# Substitutions in a minibinder against S-ribosylhomocysteine lyase

A tryptophan on a helix, with a methionine and arginines on neighbouring turns, was the landmark of this site on S-ribosylhomocysteine lyase. The binder was a helical miniprotein of 89 residues. All structures and outcomes described here were computed predictions, and none was tested by experiment.

Target sequence: MEKIASFTIDHLRLEPGVYVSRVDKDPATGAAVTTFDLRMCAPNREPVMNTAELHTIEHLGATFLRNDPEWASRVVYFGPMGCRTGNYLLLFGEYGSHDVIGLVTRMFEFIRDFEGEVPGAKPDECGNYLDQNLGMARWHARRYLESTLRRMDEAHMSYPARG

Starting binder: MTRDEKEDLFFMFLWLAEFFREKGDKKAAKALVKLAAIFFDKYGLEEYKDVKEFAERELEEYEKKHGSVEVTDEDLEFYAQKYLGELLK

Backbone model:
Amino acid sequence: MEKIASFTIDHLRLEPGVYVSRVDKDPATGAAVTTFDLRMCAPNREPVMNTAELHTIEHLGATFLRNDPEWASRVVYFGPMGCRTGNYLLLFGEYGSHDVIGLVTRMFEFIRDFEGEVPGAKPDECGNYLDQNLGMARWHARRYLESTLRRMDEAHMSYPARG
Amino acid sequence: MTRDEKEDLFFMFLWLAEFFREKGDKKAAKALVKLAAIFFDKYGLEEYKDVKEFAERELEEYEKKHGSVEVTDEDLEFYAQKYLGELLK
Repeated sequence: MEKIASFTIDHLRLEPGVYVSRVDKDPATGAAVTTFDLRMCAPNREPVMNTAELHTIEHLGATFLRNDPEWASRVVYFGPMGCRTGNYLLLFGEYGSHDVIGLVTRMFEFIRDFEGEVPGAKPDECGNYLDQNLGMARWHARRYLESTLRRMDEAHMSYPARG
Repeated sequence: MTRDEKEDLFFMFLWLAEFFREKGDKKAAKALVKLAAIFFDKYGLEEYKDVKEFAERELEEYEKKHGSVEVTDEDLEFYAQKYLGELLK
């Protein structure tokens, strides 16, 4: 059984960053989808995020993305990774990390600055509406902005190879 | 310490507490929530009262399921010393 591309990345060397995880093309139409790895915690070297703050990040991020005048029509999906060290963003089209740094930065500024009731945190709008932590979500957004998004360089846009 | 550094200390202890709770380290989890509460009071972080109370409720629910442990002043000093240097780098 061959390893999928995600398992070939050296997670012990992976830093927070914005990475192209893969580009998939529909063989019937040629339409492309780019999967971005929005890595917020250093895998296996930092604590993972709790489900409550990841869920809040998902609600706020999805709200921001679906209302963005430039990108909303290209958003396929935004949601947390199962390992809880980041999020995936899927967009129609073929892009590199440089193309989306502005979008991702604005999304996390929105999350960092958000006040009030988390959109969709109601029993008729969400499967587990109580699993929210706005304070921790805002703090993680600030951390990602200050340590990574506003200090972005090529090392944080290219996956480390196995040595 | 700047206001941002005081906030980061509070949030970092909660982040670590969440991590150790999931790993089943009851003492570390409880000590770190208590340290966050101590720094909440010390630095007047009233705008984050809901965050502190949420963390305290999560610990309480965890202890109902898994049992509680005693956290001593020596425990608090240990965890404070261990992690304060990391935050202030």

In the starting model, the binder's first helix placed Asp8, Phe11, Met12 and Trp15 around target Trp139, while its Asp4, Glu7 and Asp8 formed salt bridges with target Arg142. The binder's third helix contributed Val51 and Phe54. This starting design served as the first running best, and substitutions were carried forward only where stated.

## Design 1: F11Q

F11Q: predicted binding deteriorated sharply versus the running best. Binder Phe11 had rested against target Met136 and Trp139, and the glutamine variant could not be placed on the target with confidence. A flexible, polar amide was probably a poor replacement for a phenyl ring against these largely nonpolar side chains.

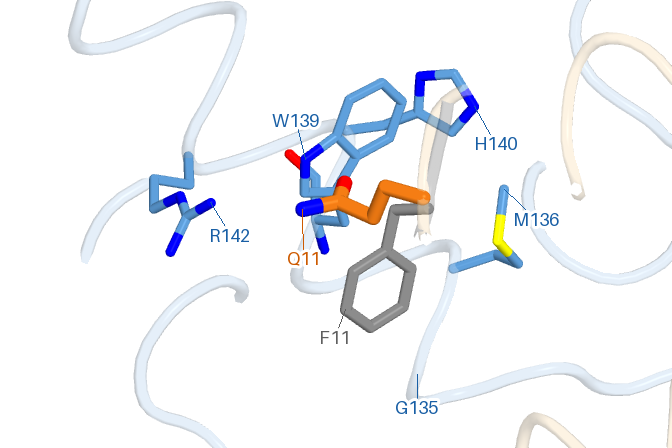
F11Q laid onto the earlier pose, with the old side chain in gray, the new one in orange, and target residues including Met136 and Trp139 in blue. Dashes in these pictures mark polar contacts in a single prediction; some don't hold up in repeat predictions, and the text doesn't count them.

## Design 2: F54K

In the model, F54K rendered the binder far stickier toward the target. Binder Phe54 had contacted target Ala52, Gln132 and Asn133, whereas Lys54 kept only Asn133. Elsewhere, binder Asp4 gained a backbone hydrogen bond with target Arg142, and binder Asp8 came near the like-charged target Glu146. Lysine may have suited this polar target loop, which includes the acidic Asp131, better than an aromatic ring did. F54K was carried forward.

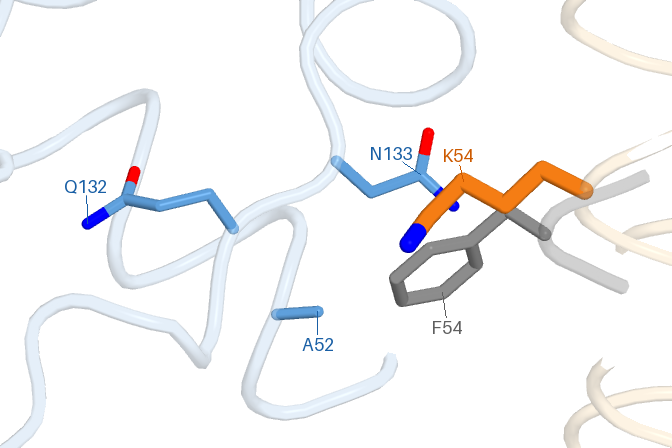
F54K beside target Ala52, Gln132 and Asn133.

## Design 3: D8Y

Following D8Y, the complex showed severely impaired predicted binding. Binder Asp8 had made a hydrogen bond to target Trp139 and a salt bridge with target Arg142. No reliable arrangement emerged for the variant, so the tyrosine's contacts were unknown. Loss of the compact carboxylate, able to serve both partners at once, was the likely cause.

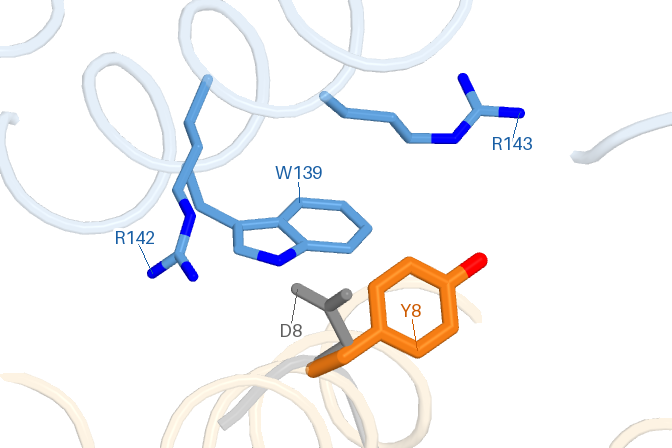
D8Y with target Trp139, Arg142 and Arg143.

## Design 4: M12L

With M12L, predicted binding held steady. Binder Met12 had lain against target Trp139, which Leu12 only grazed, and binder Asp4 lost its backbone hydrogen bond and salt bridge with target Arg142. These contacts apparently could loosen at little cost, but the substitution offered no gain and was not kept.

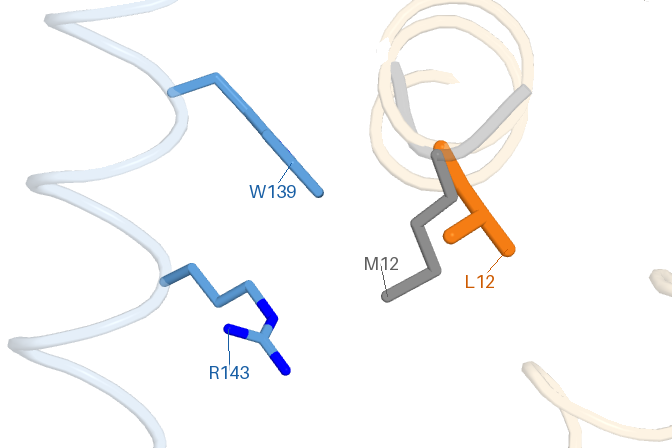
M12L near target Trp139 and Arg143.

## Design 5: F19M

F19M: computed binding stayed level with the running best. Binder Phe19 had touched target Pro47 and Val48, while Met19 reached only Pro47. Among several shifts elsewhere, binder Trp15 gained a hydrogen bond to the backbone of target Pro47. An aromatic ring seemed dispensable at position 19.

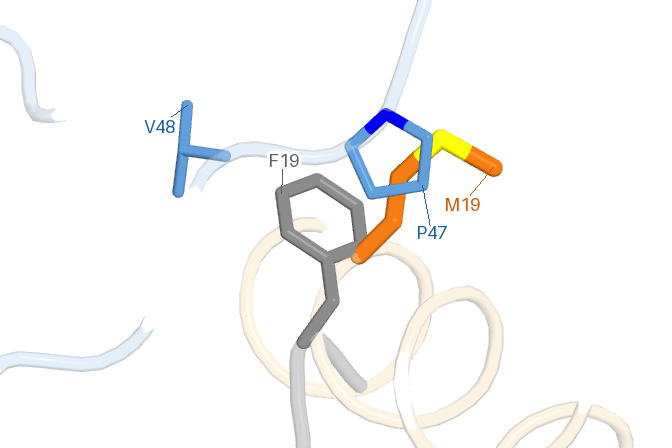
F19M beside target Pro47 and Val48.

## Design 6: E18N and F19H

Together, E18N and F19H made the binder stickier in the prediction. Binder Glu18 had contacted target Asn50 and Met136 while lying near the negative charge of target Glu53; Asn18 retained just Asn50. Binder His19 kept the phenylalanine's contact with target Pro47 but not Val48. Binder Trp15 gained a hydrogen bond to the target's Pro47 backbone and left Cys41, while binder Asp4 and Phe11 settled against target Arg142 and Gly135, respectively.

The new pair may have fitted this target loop better, but neither substitution could be credited alone. Both joined F54K in the running best.

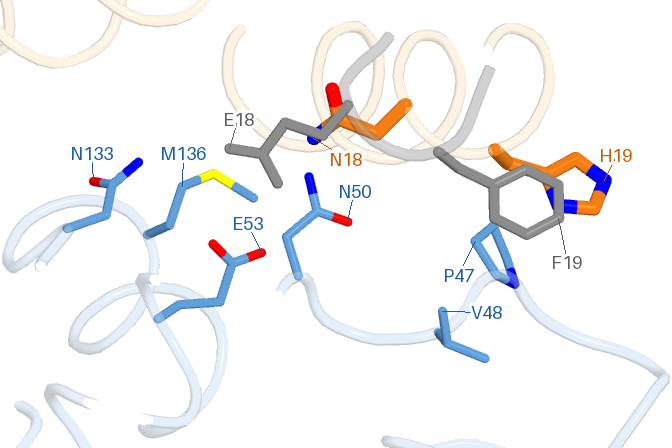
E18N and F19H with target residues including Pro47, Asn50 and Glu53.

## Design 7: D8P and V51I

Following D8P and V51I, modelled binding was greatly impaired. Binder Pro8 had a backbone hydrogen bond with target Trp139 but lacked the aspartate's salt bridge to Arg142, and binder Asp4 lost its packing and backbone hydrogen bond with that arginine. Binder Val51 had sat against target Gly135, whereas Ile51 merely brushed Gly135 and Asn133. Proline removed a charge and may have strained the helix, although its effect could not be separated from that of V51I.

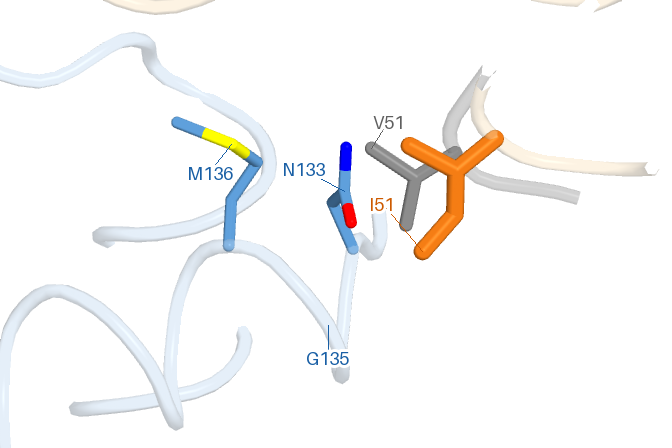
V51I near target Asn133, Gly135 and Met136.

## Design 8: L14I

With L14I, expected binding remained about the same. Binder Leu14 had no persistent target contact in the running best, and Ile14 reached target Met136. The added nonpolar contact brought no evident benefit, so leucine stayed.

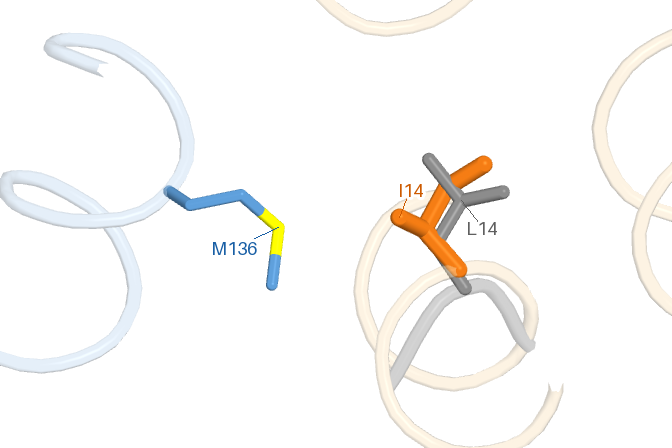
L14I beside target Met136.

## Design 9: K54R

K54R: predicted binding held steady versus the running best. Binder Arg54 preserved the lysine's contact with target Asn133, adding a salt bridge to target Asp131 and a hydrogen bond to the backbone of target Gln132. The cost of desolvating and ordering a long side chain may have offset these bonds. Lysine was retained.

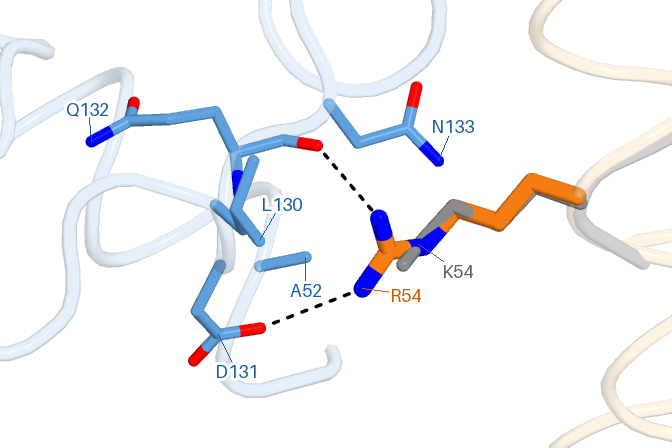
K54R with target residues including Asp131, Gln132 and Asn133.

## Design 10: H19I

In the model, H19I left the binder less sticky toward the target. Both histidine and isoleucine lay against target Pro47, so the contacts did not explain the decline. Unlike phenylalanine, methionine and histidine, isoleucine branches next to the backbone, which may have been awkward at this helical position.

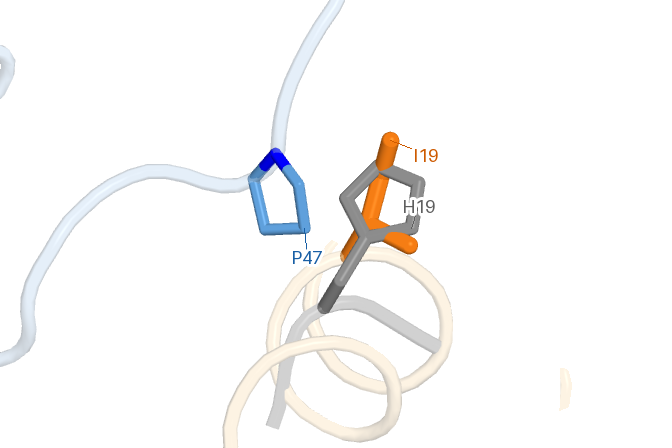
H19I beside target Pro47.

## Design 11: D8A and V51A

Following D8A and V51A, the complex showed much poorer predicted binding. Binder Ala8 scarcely reached target Trp139 and Arg142, the aspartate's former bonding partners. Binder Ala51 gave up target Gly135 for a glancing contact with Asn133. Binder Met12 also came away from target Trp139, and binder Asp4 lost contacts with target Arg142. Both shortened side chains could have contributed, and their shares were unresolved.

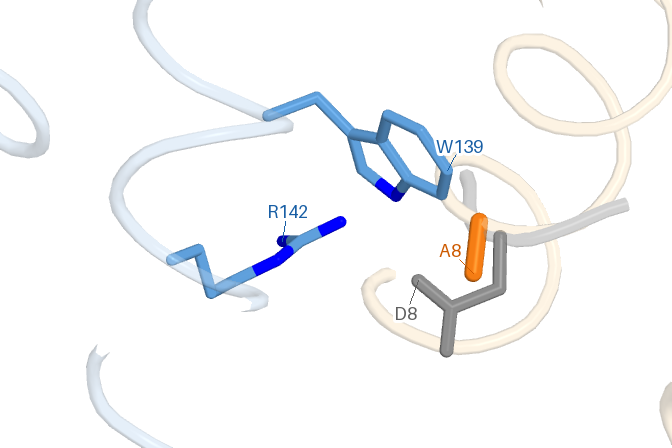
D8A with target Trp139 and Arg142.

## Design 12: W15F and V51Q

With W15F and V51Q, computed binding weakened. Binder Trp15 had nestled among target Glu46, Pro47, Trp139, His140 and Arg143, hydrogen bonding to the backbone of Pro47 and Val48. Phe15 contacted target Pro47, Val48, Met136, Trp139 and His140 but made no such bonds. Binder Gln51 stayed against target Gly135 and added a hydrogen bond to Asn133. Loss of the indole NH was a plausible cause, though the glutamine could also have carried a cost.

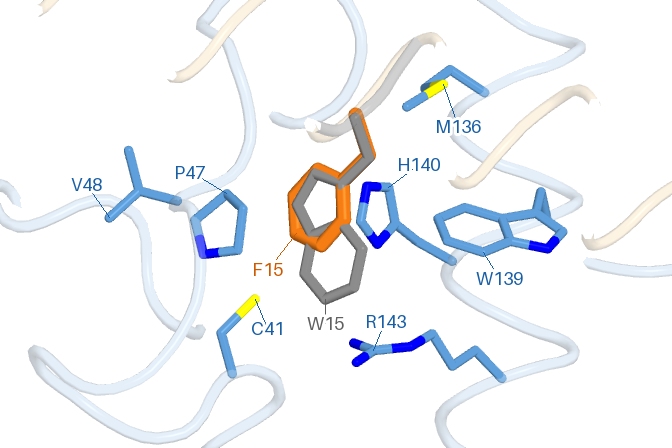
W15F among target residues including Pro47, Val48, Trp139 and His140.

## Design 13: N18D

N18D: modelled binding was essentially unchanged from the running best. Binder Asp18 kept the contact with target Asn50 and added a hydrogen bond to it, but brought a negative charge near target Glu53. The effects may have cancelled, or both may have been small. Asparagine stayed.

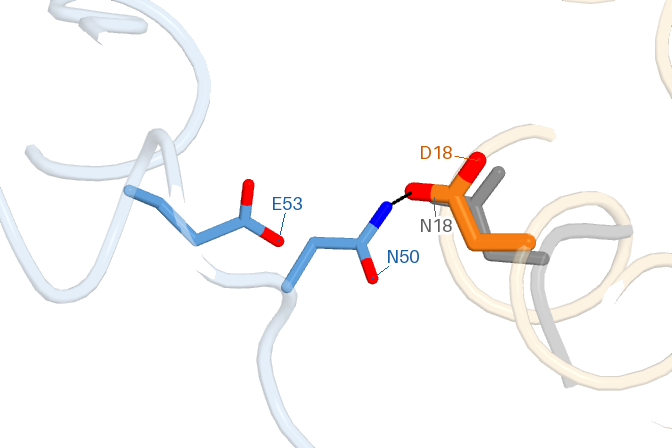
N18D near target Asn50 and Glu53.

## Design 14: F11D and K54R

F11D and K54R were predicted to render the binder far less sticky. Binder Phe11 had covered target Gly135, Met136 and Trp139, and binder Lys54 had touched target Asn133, but the variant yielded no trustworthy bound structure. Because K54R alone had been neutral, F11D was the likelier cause, presumably by bringing a carboxylate to a nonpolar patch.

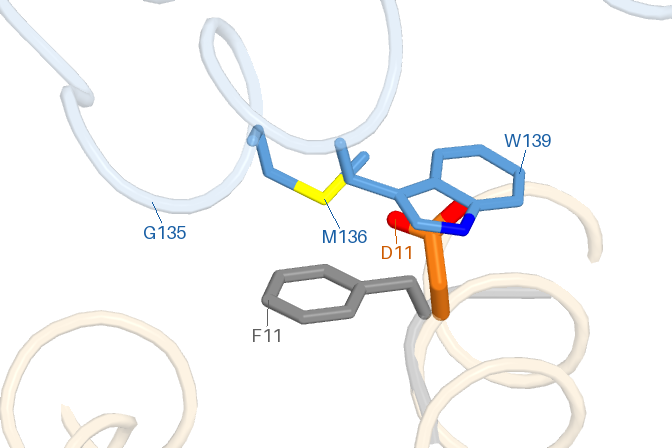
F11D laid onto the earlier pose, with target Gly135, Met136 and Trp139.

## Design 15: D8I

Following D8I, predicted binding was heavily impaired. Binder Ile8 only skimmed target Trp139 and Arg142, without the aspartate's hydrogen bond or salt bridge, and binder Asp4 again lost contacts with that arginine. As a single substitution, this supported the inference that losing Asp8 could by itself have accounted for the large declines in designs 7 and 11.

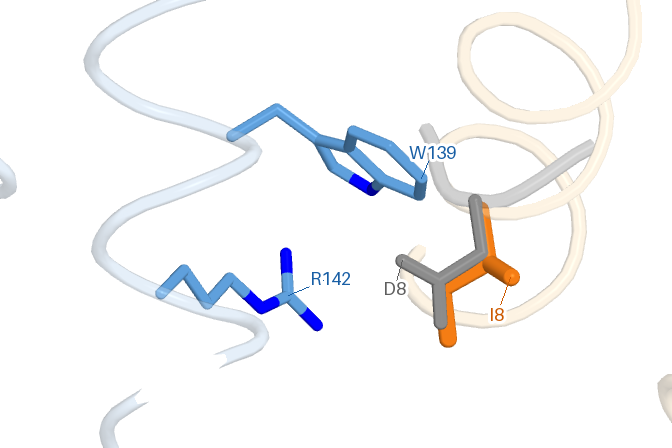
D8I beside target Trp139 and Arg142.

## Design 16: F11Y

With F11Y, expected binding weakened. Binder Tyr11 met the same target residues as phenylalanine, Gly135, Met136 and Trp139, and binder Glu7 gained a contact with target Trp139. These contacts offered no explanation, though partly burying a hydroxyl without a partner may have been costly. That reading agreed with the larger losses seen with glutamine and aspartate.

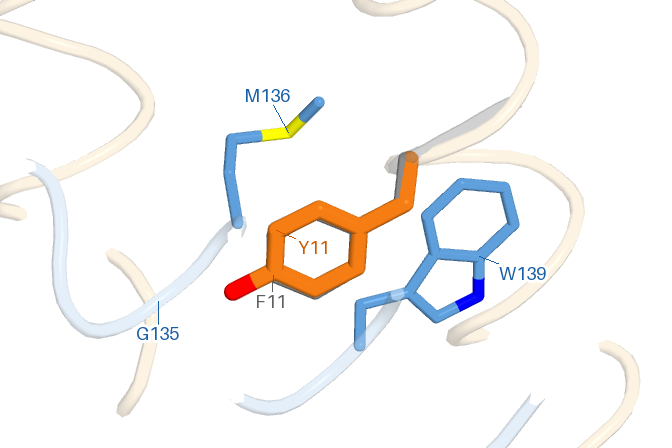
F11Y with target Gly135, Met136 and Trp139.

## Design 17: D4Q and W15Q

D4Q with W15Q: predicted binding deteriorated versus the running best. Binder Gln4 replaced the like-charge approach to target Glu146 with a hydrogen bond and still touched target Arg142, but lost the backbone hydrogen bond there. Binder Glu7 also lost its salt bridge to that arginine. Binder Gln15 kept target Pro47 and Trp139, including the bond to the Pro47 backbone, while giving up Glu46, Val48, His140 and Arg143. An amide probably could not replace the indole's broad surface, although neither substitution was tested alone.

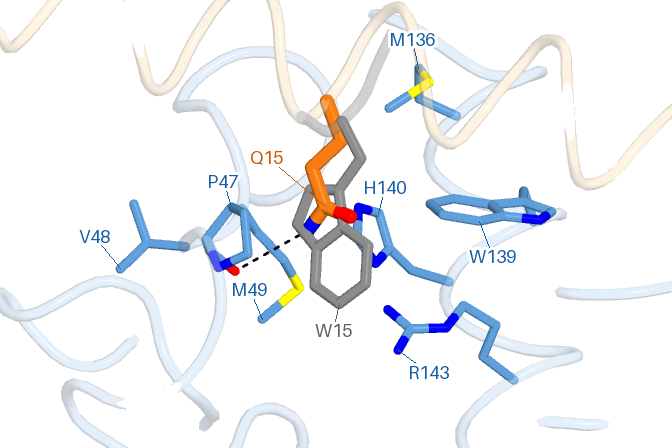
W15Q among target residues including Pro47, Trp139, His140 and Arg143.

## Design 18: F13S

In the model, F13S rendered the binder stickier toward the target. Neither Phe13 nor Ser13 of the binder made a lasting target contact, so direct contacts did not explain the gain. An indirect effect on how the binder's helices settled was possible. F13S was carried forward.

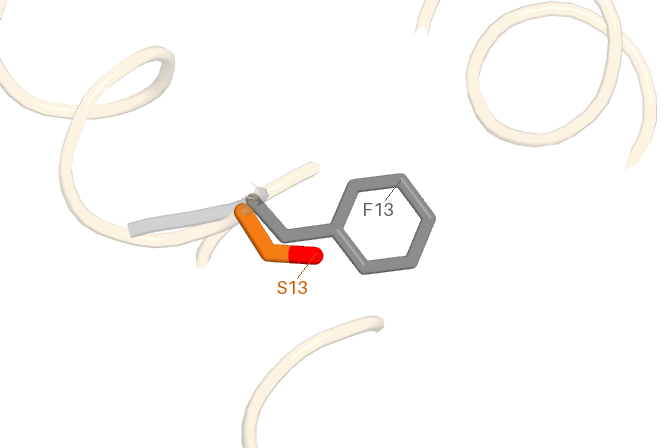
F13S, with no target residue close enough to be drawn.

## The final design

Design 18 was the best overall, carrying F13S, E18N, F19H and F54K. Its predicted binding was far better than that of the start, and its interface was modelled with confidence.

Final binder: MTRDEKEDLFFMSLWLANHFREKGDKKAAKALVKLAAIFFDKYGLEEYKDVKEKAERELEEYEKKHGSVEVTDEDLEFYAQKYLGELLK

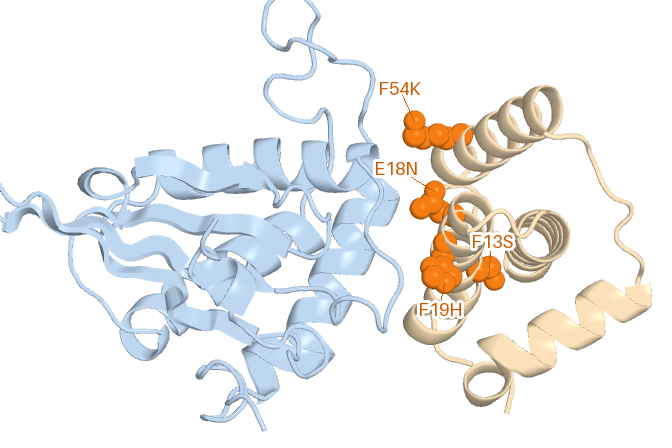
The whole final complex, with the target in pale blue, the binder in pale orange and the side chains that differ from the start as orange spheres.

## What this target wanted from a binder

The predictions favored a binder helix presenting Asp8, Phe11 and Trp15 around target Trp139. Position 8 called for a small acidic side chain linking target Trp139 and Arg142, and position 11 for a nonpolar aromatic ring over target Gly135, Met136 and Trp139. Position 15 appeared to prefer tryptophan, combining broad packing with hydrogen bonding to the target's Pro47 and Val48 backbone, although that evidence came only from paired substitutions.

Around this core, the models favored lysine or arginine over phenylalanine at binder position 54, asparagine or aspartate at 18 alongside histidine at 19, and serine over phenylalanine at 13. Binder positions 12 and 14 tolerated conservative nonpolar swaps. Binder Asp4 and Glu22 formed salt bridges with target Arg142 and Arg84, respectively, but like binder Val51 they were never varied alone.

The predictions argued against replacing binder Asp8, adding polarity at 11, shrinking Trp15 or placing isoleucine at 19. Extra contacts at the edge of the site did not by themselves improve predicted binding.